Q: How does a binder cover exposed hydrophobic side chains when aspartates, histidines and an arginine lie among them? That is the problem at this mostly helical site on a DUF7344 domain-containing protein from Halobacteriales.

The target is: MTHGVDEATVRDKRLEDAGIDSNRLGDALDDPHCQYLLQYLRDTTGSASISDCATYVVSQITDSPQEEVSDDVLRRVQTWFYHGQLPMLDEHGVVEFDPDSRTVRLADDSPV

The starting nanobody is: EVQLVESGGGLVQAGGSLRLSCVASGITLGNYMNAWYRQPPGNERDWVATISGGSTNYADSVKGRFTVSRDNAKNTLYLQMNSLEPEDTATYYCWDLVKDIWGQGTLVTVSS

In silico complex, binder last:
Amino acid sequence: MTHGVDEATVRDKRLEDAGIDSNRLGDALDDPHCQYLLQYLRDTTGSASISDCATYVVSQITDSPQEEVSDDVLRRVQTWFYHGQLPMLDEHGVVEFDPDSRTVRLADDSPV
Amino acid sequence: EVQLVESGGGLVQAGGSLRLSCVASGITLGNYMNAWYRQPPGNERDWVATISGGSTNYADSVKGRFTVSRDNAKNTLYLQMNSLEPEDTATYYCWDLVKDIWGQGTLVTVSS
Repeated sequence: MTHGVDEATVRDKRLEDAGIDSNRLGDALDDPHCQYLLQYLRDTTGSASISDCATYVVSQITDSPQEEVSDDVLRRVQTWFYHGQLPMLDEHGVVEFDPDSRTVRLADDSPV
Repeated sequence: EVQLVESGGGLVQAGGSLRLSCVASGITLGNYMNAWYRQPPGNERDWVATISGGSTNYADSVKGRFTVSRDNAKNTLYLQMNSLEPEDTATYYCWDLVKDIWGQGTLVTVSS
């Protein structure tokens, strides 16, 4: 089981071969907020609400208990997920985002 | 002693450009989420742009005209504003997720 230094290079090549804009997706995958989001989704069976996703991500980034994260901060992060991060990841086949139900899950055939 | 200080606001004619700066001290911006918001006179604070890692997202009203960027060597967040319109008149604030702090704001007035 080998996790070589070239894994990021192989991922970029695969994304280019699939016709995906590797700059936008690559930047997102290096983003710690996106990394925590995807970690949370990998550990969740089925779909998760964007509220639960935001709560987890903020608690990890701020190193704070979830109950201490203010509602205003959660609202701002949820807005960014809803309008920015999740539509982009959905467009690239990484997640399946349902804006009507405000839920998200990892895509079965995610390229990452 | 953690603070964000915005600068670069002023009076500009419609069609003009301004570049706003937000210098952080007491924290390192790094690749964590930072955002620009604006508060038009007599209105609520509205989201403008977010940078997180290498990813950027914009409100529809500014997309194509505004660019958010960050210079980690200078610990500074920027907002380049082009093709300014009178509706862009507002106090612009920067925000940091990790510490949940705002700057004091910088006023931008766009005259016709």

A: It needs both nonpolar surface and well-placed polar partners. All structures and binding effects described here come from computational prediction, not from experiments. Numbering is sequential along each chain, with no antibody scheme.

Q: What does serine 52 to asparagine do in the binder's CDR2?

A: It is predicted to be deleterious. Ser52 hydrogen-bonds to target Asp31 and His33 while resting against Trp80. Asparagine keeps the latter two contacts but loses the Asp31 bond, which may explain the cost.

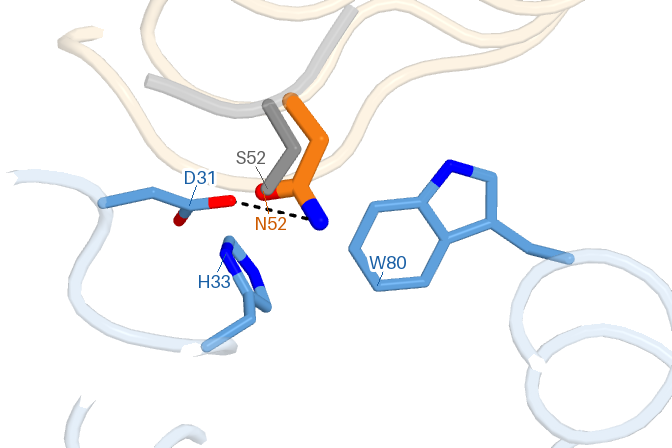
Serine 52 to asparagine, with the old side chain gray, the new one orange, and target Asp31, His33 and Trp80 blue. These views use one predicted model apiece and draw its polar contacts as dashes; some don't hold up in repeat predictions, and the text doesn't count them.

Q: And serine 55 to threonine, in the same loop?

A: The prediction is neutral. Serine only grazes target Asp27, Ala28 and Gln85, and threonine grazes just Ala28, so little is at stake. Serine stays.

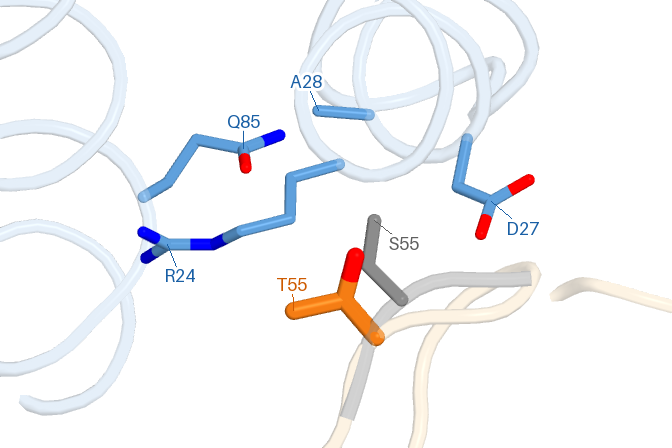
Serine 55 to threonine, with target Asp27, Ala28 and Gln85.

Q: What about asparagine 31 to leucine with methionine 33 to phenylalanine, in CDR1?

A: This variant is inferior by the score. Leucine touches target Pro32, as asparagine does. Phenylalanine preserves methionine's contacts with target His33 and Trp80 but loses Val77. Perhaps a rigid ring fits less well, though neither replacement is isolated.

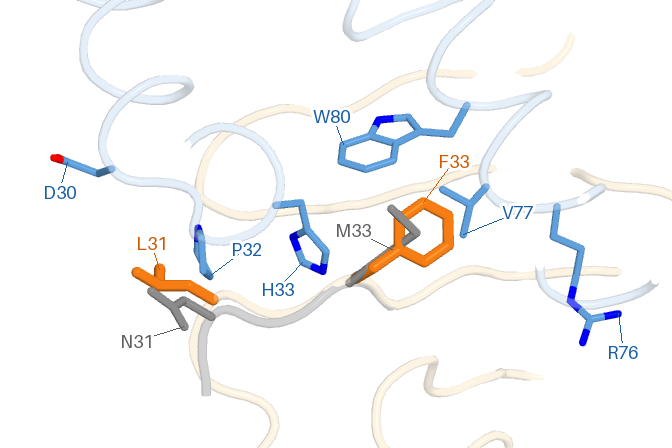
Asparagine 31 to leucine and methionine 33 to phenylalanine, with target Pro32, His33, Val77 and Trp80.

Q: How does serine 55 to lysine fare?

A: It is predicted to be deleterious. Lysine reaches target Trp80, but binder Asn57 loses its hydrogen bond to that residue. The long chain may disturb the arrangement around the ring.

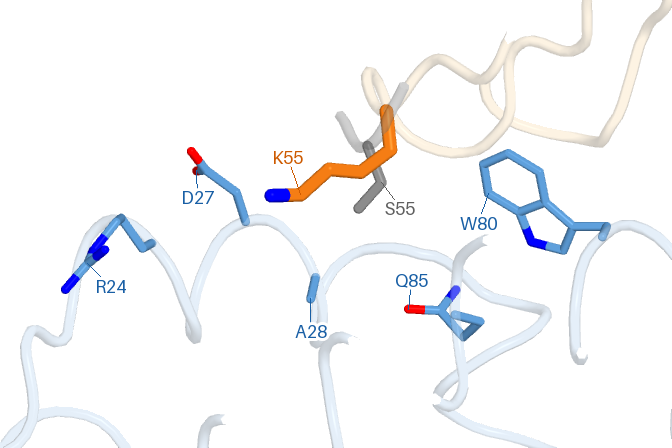
Serine 55 to lysine, with target Asp27, Ala28 and Trp80.

Q: And its neighbor, glycine 54 to isoleucine?

A: That is neutral by the score. Isoleucine lies against target Asp27, which glycine hardly reaches, but the added contact brings no clear gain. The starting design remains the running best.

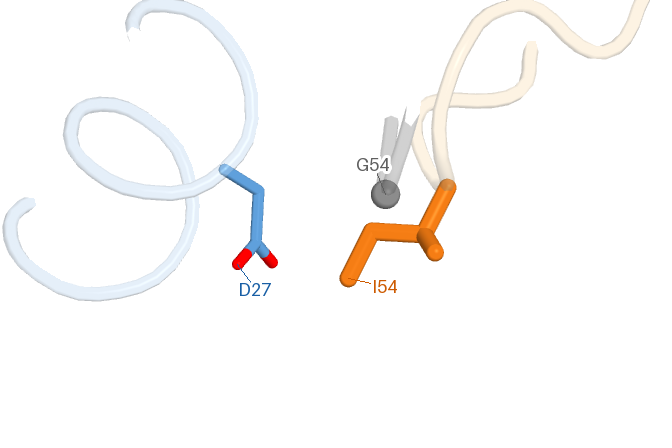
Glycine 54 to isoleucine, with target Asp27.

Q: What of glycine 54 to leucine, together with valine 98 to lysine in CDR3?

A: The pair is predicted to be beneficial and enters the running best. Leucine meets target Asp27, while lysine, like valine, only brushes target Ile61 and Thr62. Binder Ser55 gains contact with target Trp80 as binder Asn57 loses its hydrogen bond there. Neither replacement can take sole credit.

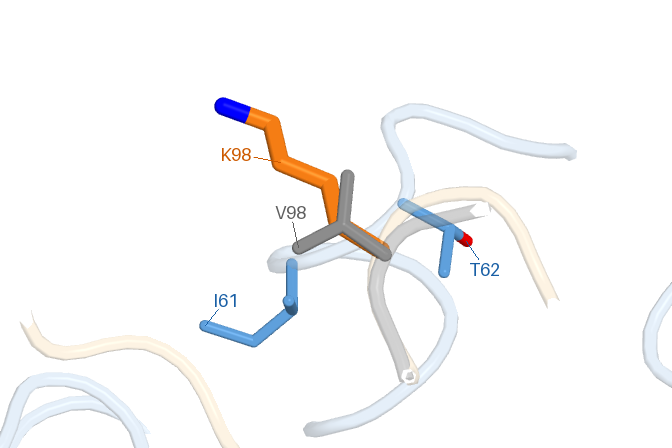
Valine 98 to lysine, with target Ile61 and Thr62.

Q: From there, what does leucine 97 to tyrosine do in CDR3?

A: The variant is far inferior by the score. Leu97 sits against hydrophobic target residues Val58, Ile61 and Val77. Tyrosine keeps these and adds contacts, including a hydrogen bond to target His33. However, binder Met33 loses its backbone bond and packing with that histidine, and binder Asn31 leaves target Pro32. The larger ring seems to displace CDR1.

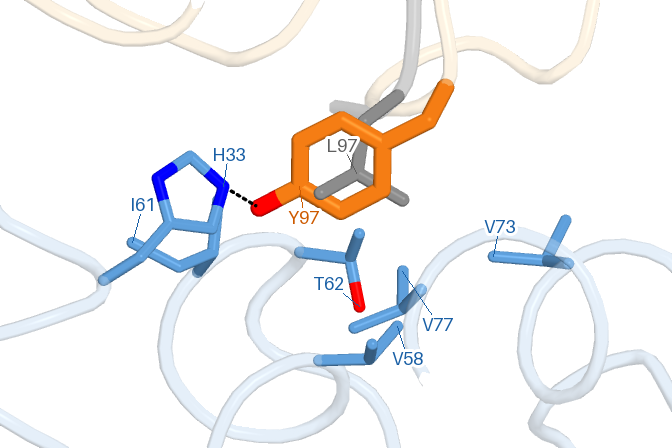
Leucine 97 to tyrosine, with target His33, Val58, Ile61 and Val77.

Q: And threonine 50 to alanine, in CDR2?

A: It is predicted to be neutral and is not kept. Both residues touch target Trp80. Hydrogen bonds form from binder Thr56's backbone to target Arg24 and from binder Asn57 to target Trp80, while binder Ser52 loses its bond to target His33. These shifts may offset one another.

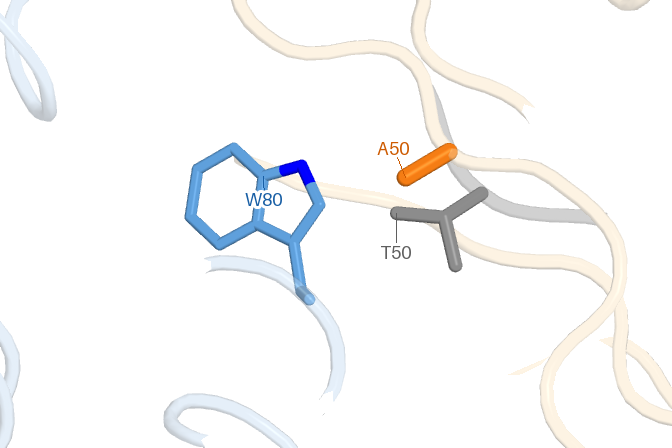
Threonine 50 to alanine, with target Trp80.

Q: What happens with tyrosine 32 to arginine, in CDR1?

A: This variant is superior by the score and becomes the running best. Tyrosine contacts target Pro32, His33 and Ile61, whereas arginine only skims His33. Binder Asn57 regains its bond to target Trp80, but other contacts disappear, including binder Met33's backbone bond. The contacts do not readily explain the gain.

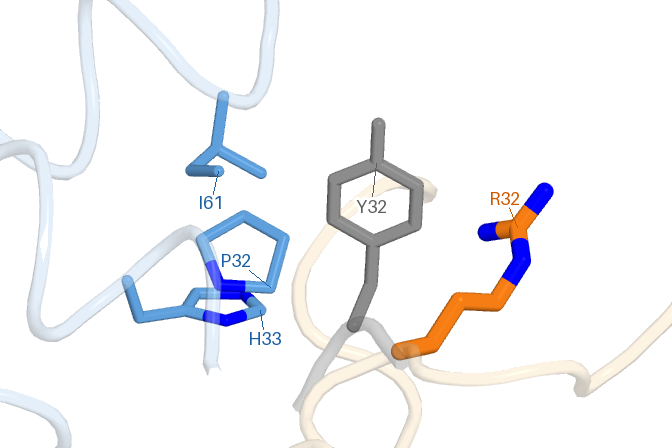
Tyrosine 32 to arginine, with target Pro32, His33 and Ile61.

Q: How about leucine 54 to valine?

A: The predicted effect is neutral, so leucine stays. Both lean on target Asp27, suggesting that exact size matters little here.

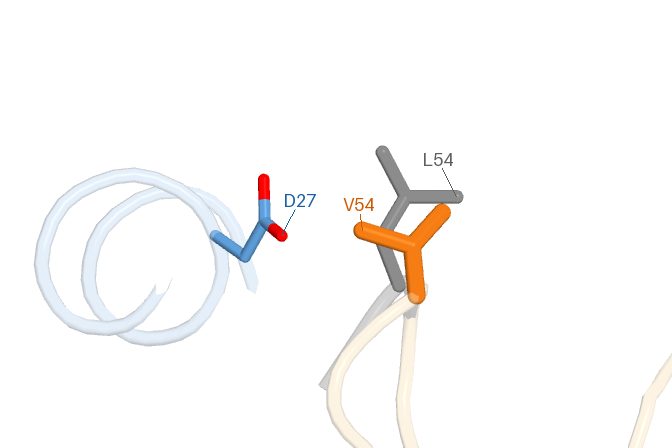
Leucine 54 to valine, with target Asp27.

Q: And serine 52 to aspartate with lysine 98 to arginine?

A: Together they are predicted to be strongly deleterious. In the running best, Ser52 bonds to target Asp31 and His33, and Lys98 now touches target Ile61. The variant cannot be placed reliably, so its contacts are unknown. Repulsion between the aspartates is plausible, but arginine may contribute too.

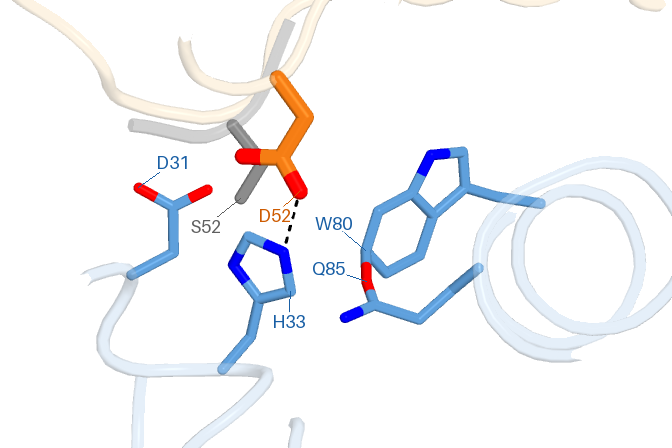
Serine 52 to aspartate, with target Asp31, His33 and Trp80.

Q: What does lysine 98 to aspartate do?

A: It is inferior by the score. Aspartate only grazes target Ile61 and Thr62, and binder Asn31 loses contact with target Pro32. Lysine's long hydrocarbon stem probably suits the isoleucine better than a short carboxylate does.

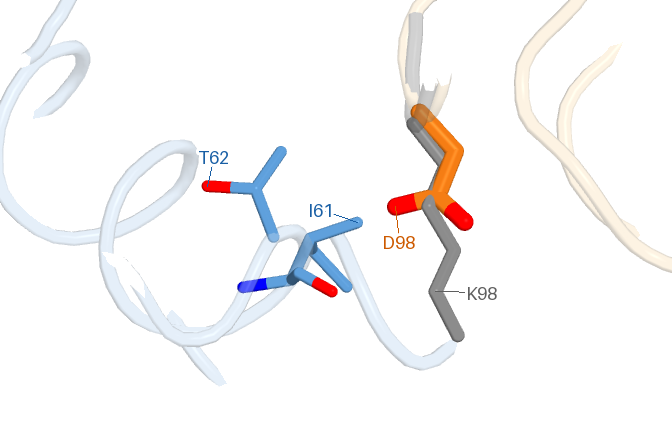
Lysine 98 to aspartate, with target Ile61 and Thr62.

Q: What about tryptophan 95 to aspartate, in CDR3?

A: The prediction is strongly deleterious. Trp95 lies against target Val73 and Arg76. Aspartate trades that packing for a salt bridge to Arg76, and the binder shifts, with its Asn31 leaving target Pro32 and its Asn57 leaving target Trp80. A charge pair apparently cannot substitute for the broad ring.

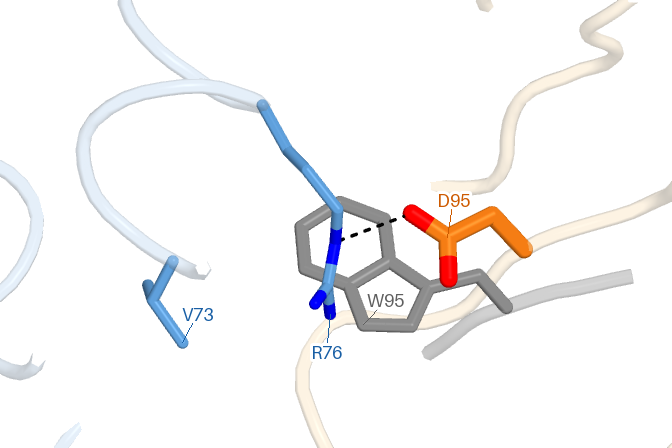
Tryptophan 95 to aspartate, with target Val73 and Arg76.

Q: And tryptophan 95 to glutamine?

A: It too is far inferior by the score, and no dependable binding arrangement emerges. Since glutamine is uncharged, the shared problem is probably the loss of tryptophan's surface against target Val73 and Arg76.

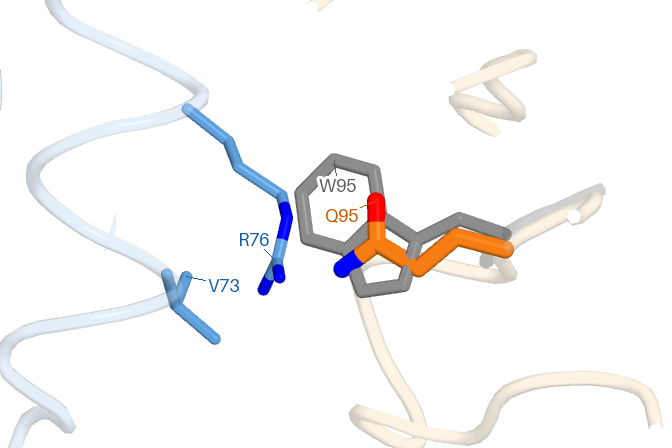
Tryptophan 95 to glutamine, with target Val73 and Arg76.

Q: How does asparagine 57 to glycine fare, in CDR2?

A: It is predicted to be strongly beneficial and joins the running best. Asparagine bonds to target Trp80 and touches Gly84, while glycine scarcely reaches Trp80. Elsewhere, binder Met33 recovers its backbone bond to target His33, binder Ser55 meets target Trp80, and binder Leu97 regains target Val58. Removing the side chain may let all three loops settle better.

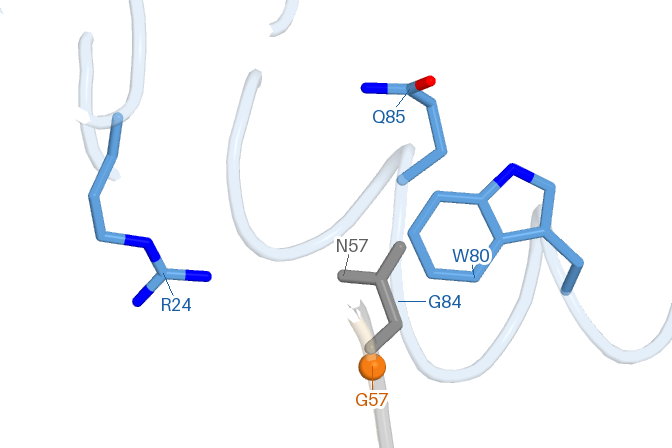
Asparagine 57 to glycine, with target Trp80 and Gly84.

Q: And next door, threonine 56 to isoleucine?

A: By the score it is neutral, and threonine remains. Either side chain makes only glancing contact with target Trp80, so extra hydrophobicity probably has little to act on.

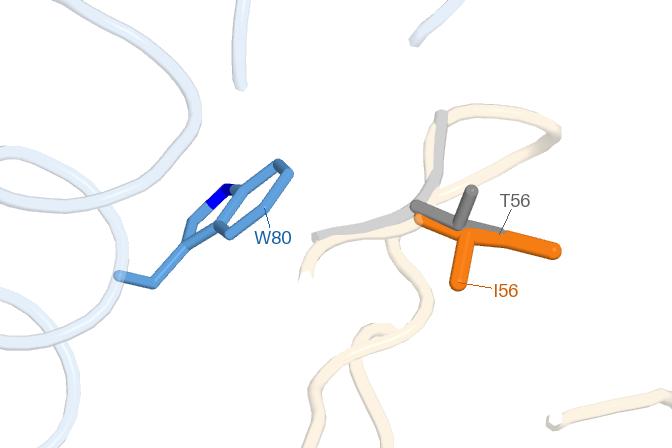
Threonine 56 to isoleucine, with target Trp80.

Q: What does serine 52 to aspartate do by itself?

A: It is predicted to be deleterious. Aspartate hydrogen-bonds to target His33 and Trp80, but puts a negative charge beside target Asp31, serine's former partner. Binder Asn31 and Met33 also lose their contacts with target Pro32 and His33, respectively. As with asparagine, losing the Asp31 bond probably matters, here compounded by repulsion.

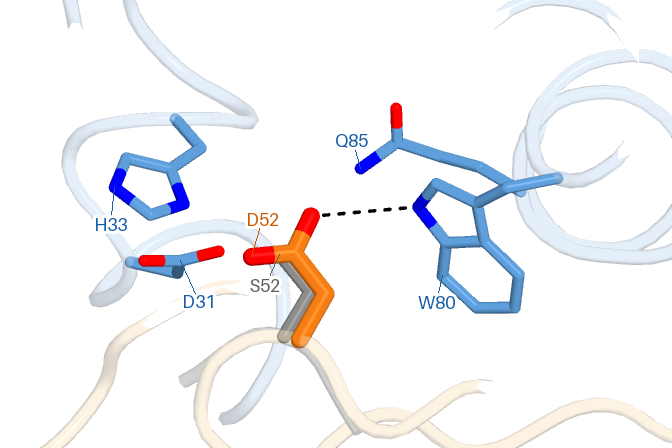
Serine 52 to aspartate, with target Asp31, His33 and Trp80.

Q: Which design is best overall?

A: It carries tyrosine 32 to arginine, glycine 54 to leucine, asparagine 57 to glycine and valine 98 to lysine. It is far superior to the start by the score, and its interface is predicted with confidence.

Its sequence is: EVQLVESGGGLVQAGGSLRLSCVASGITLGNRMNAWYRQPPGNERDWVATISGLSTGYADSVKGRFTVSRDNAKNTLYLQMNSLEPEDTATYYCWDLKKDIWGQGTLVTVSS

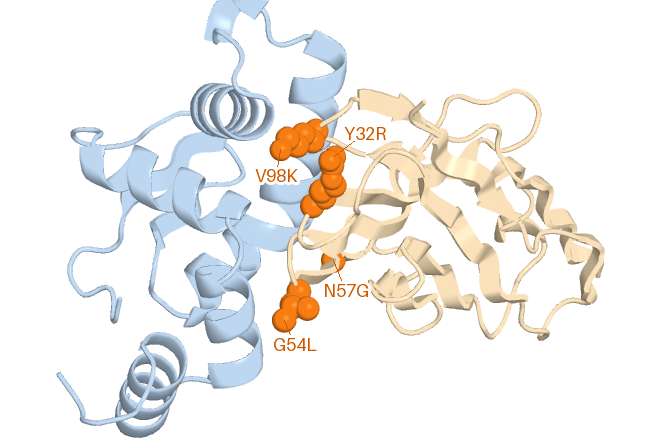
The final complex, with the target pale blue, the binder pale orange, and side chains that differ from the start as orange spheres.

Q: So what does this target want from a binder?

A: The predictions favor aromatic surface around target Arg76, supplied by binder Trp95 and framework Tyr37 and Trp102, with a salt bridge from binder Asp100. Only Trp95 is varied among these, and both smaller polar replacements are strongly disfavored. A compact hydrophobic Leu97 suits target Val58 and Val77, while binder Met33 spans target His33 and Trp80.

In CDR2, the predictions favor a small hydroxyl at position 52, bonding to target Asp31 and His33, and glycine at 57. The replacements tried at binder positions 50 and 56 make little difference, as does size at 54. Arginine is preferred to tyrosine at 32, for unclear reasons, and lysine to aspartate at 98.

The predictions argue against asparagine or aspartate at binder position 52, lysine at 55 and tyrosine at 97. Here a new hydrogen bond or salt bridge tends to count for less than preserving the fit of the surrounding loops.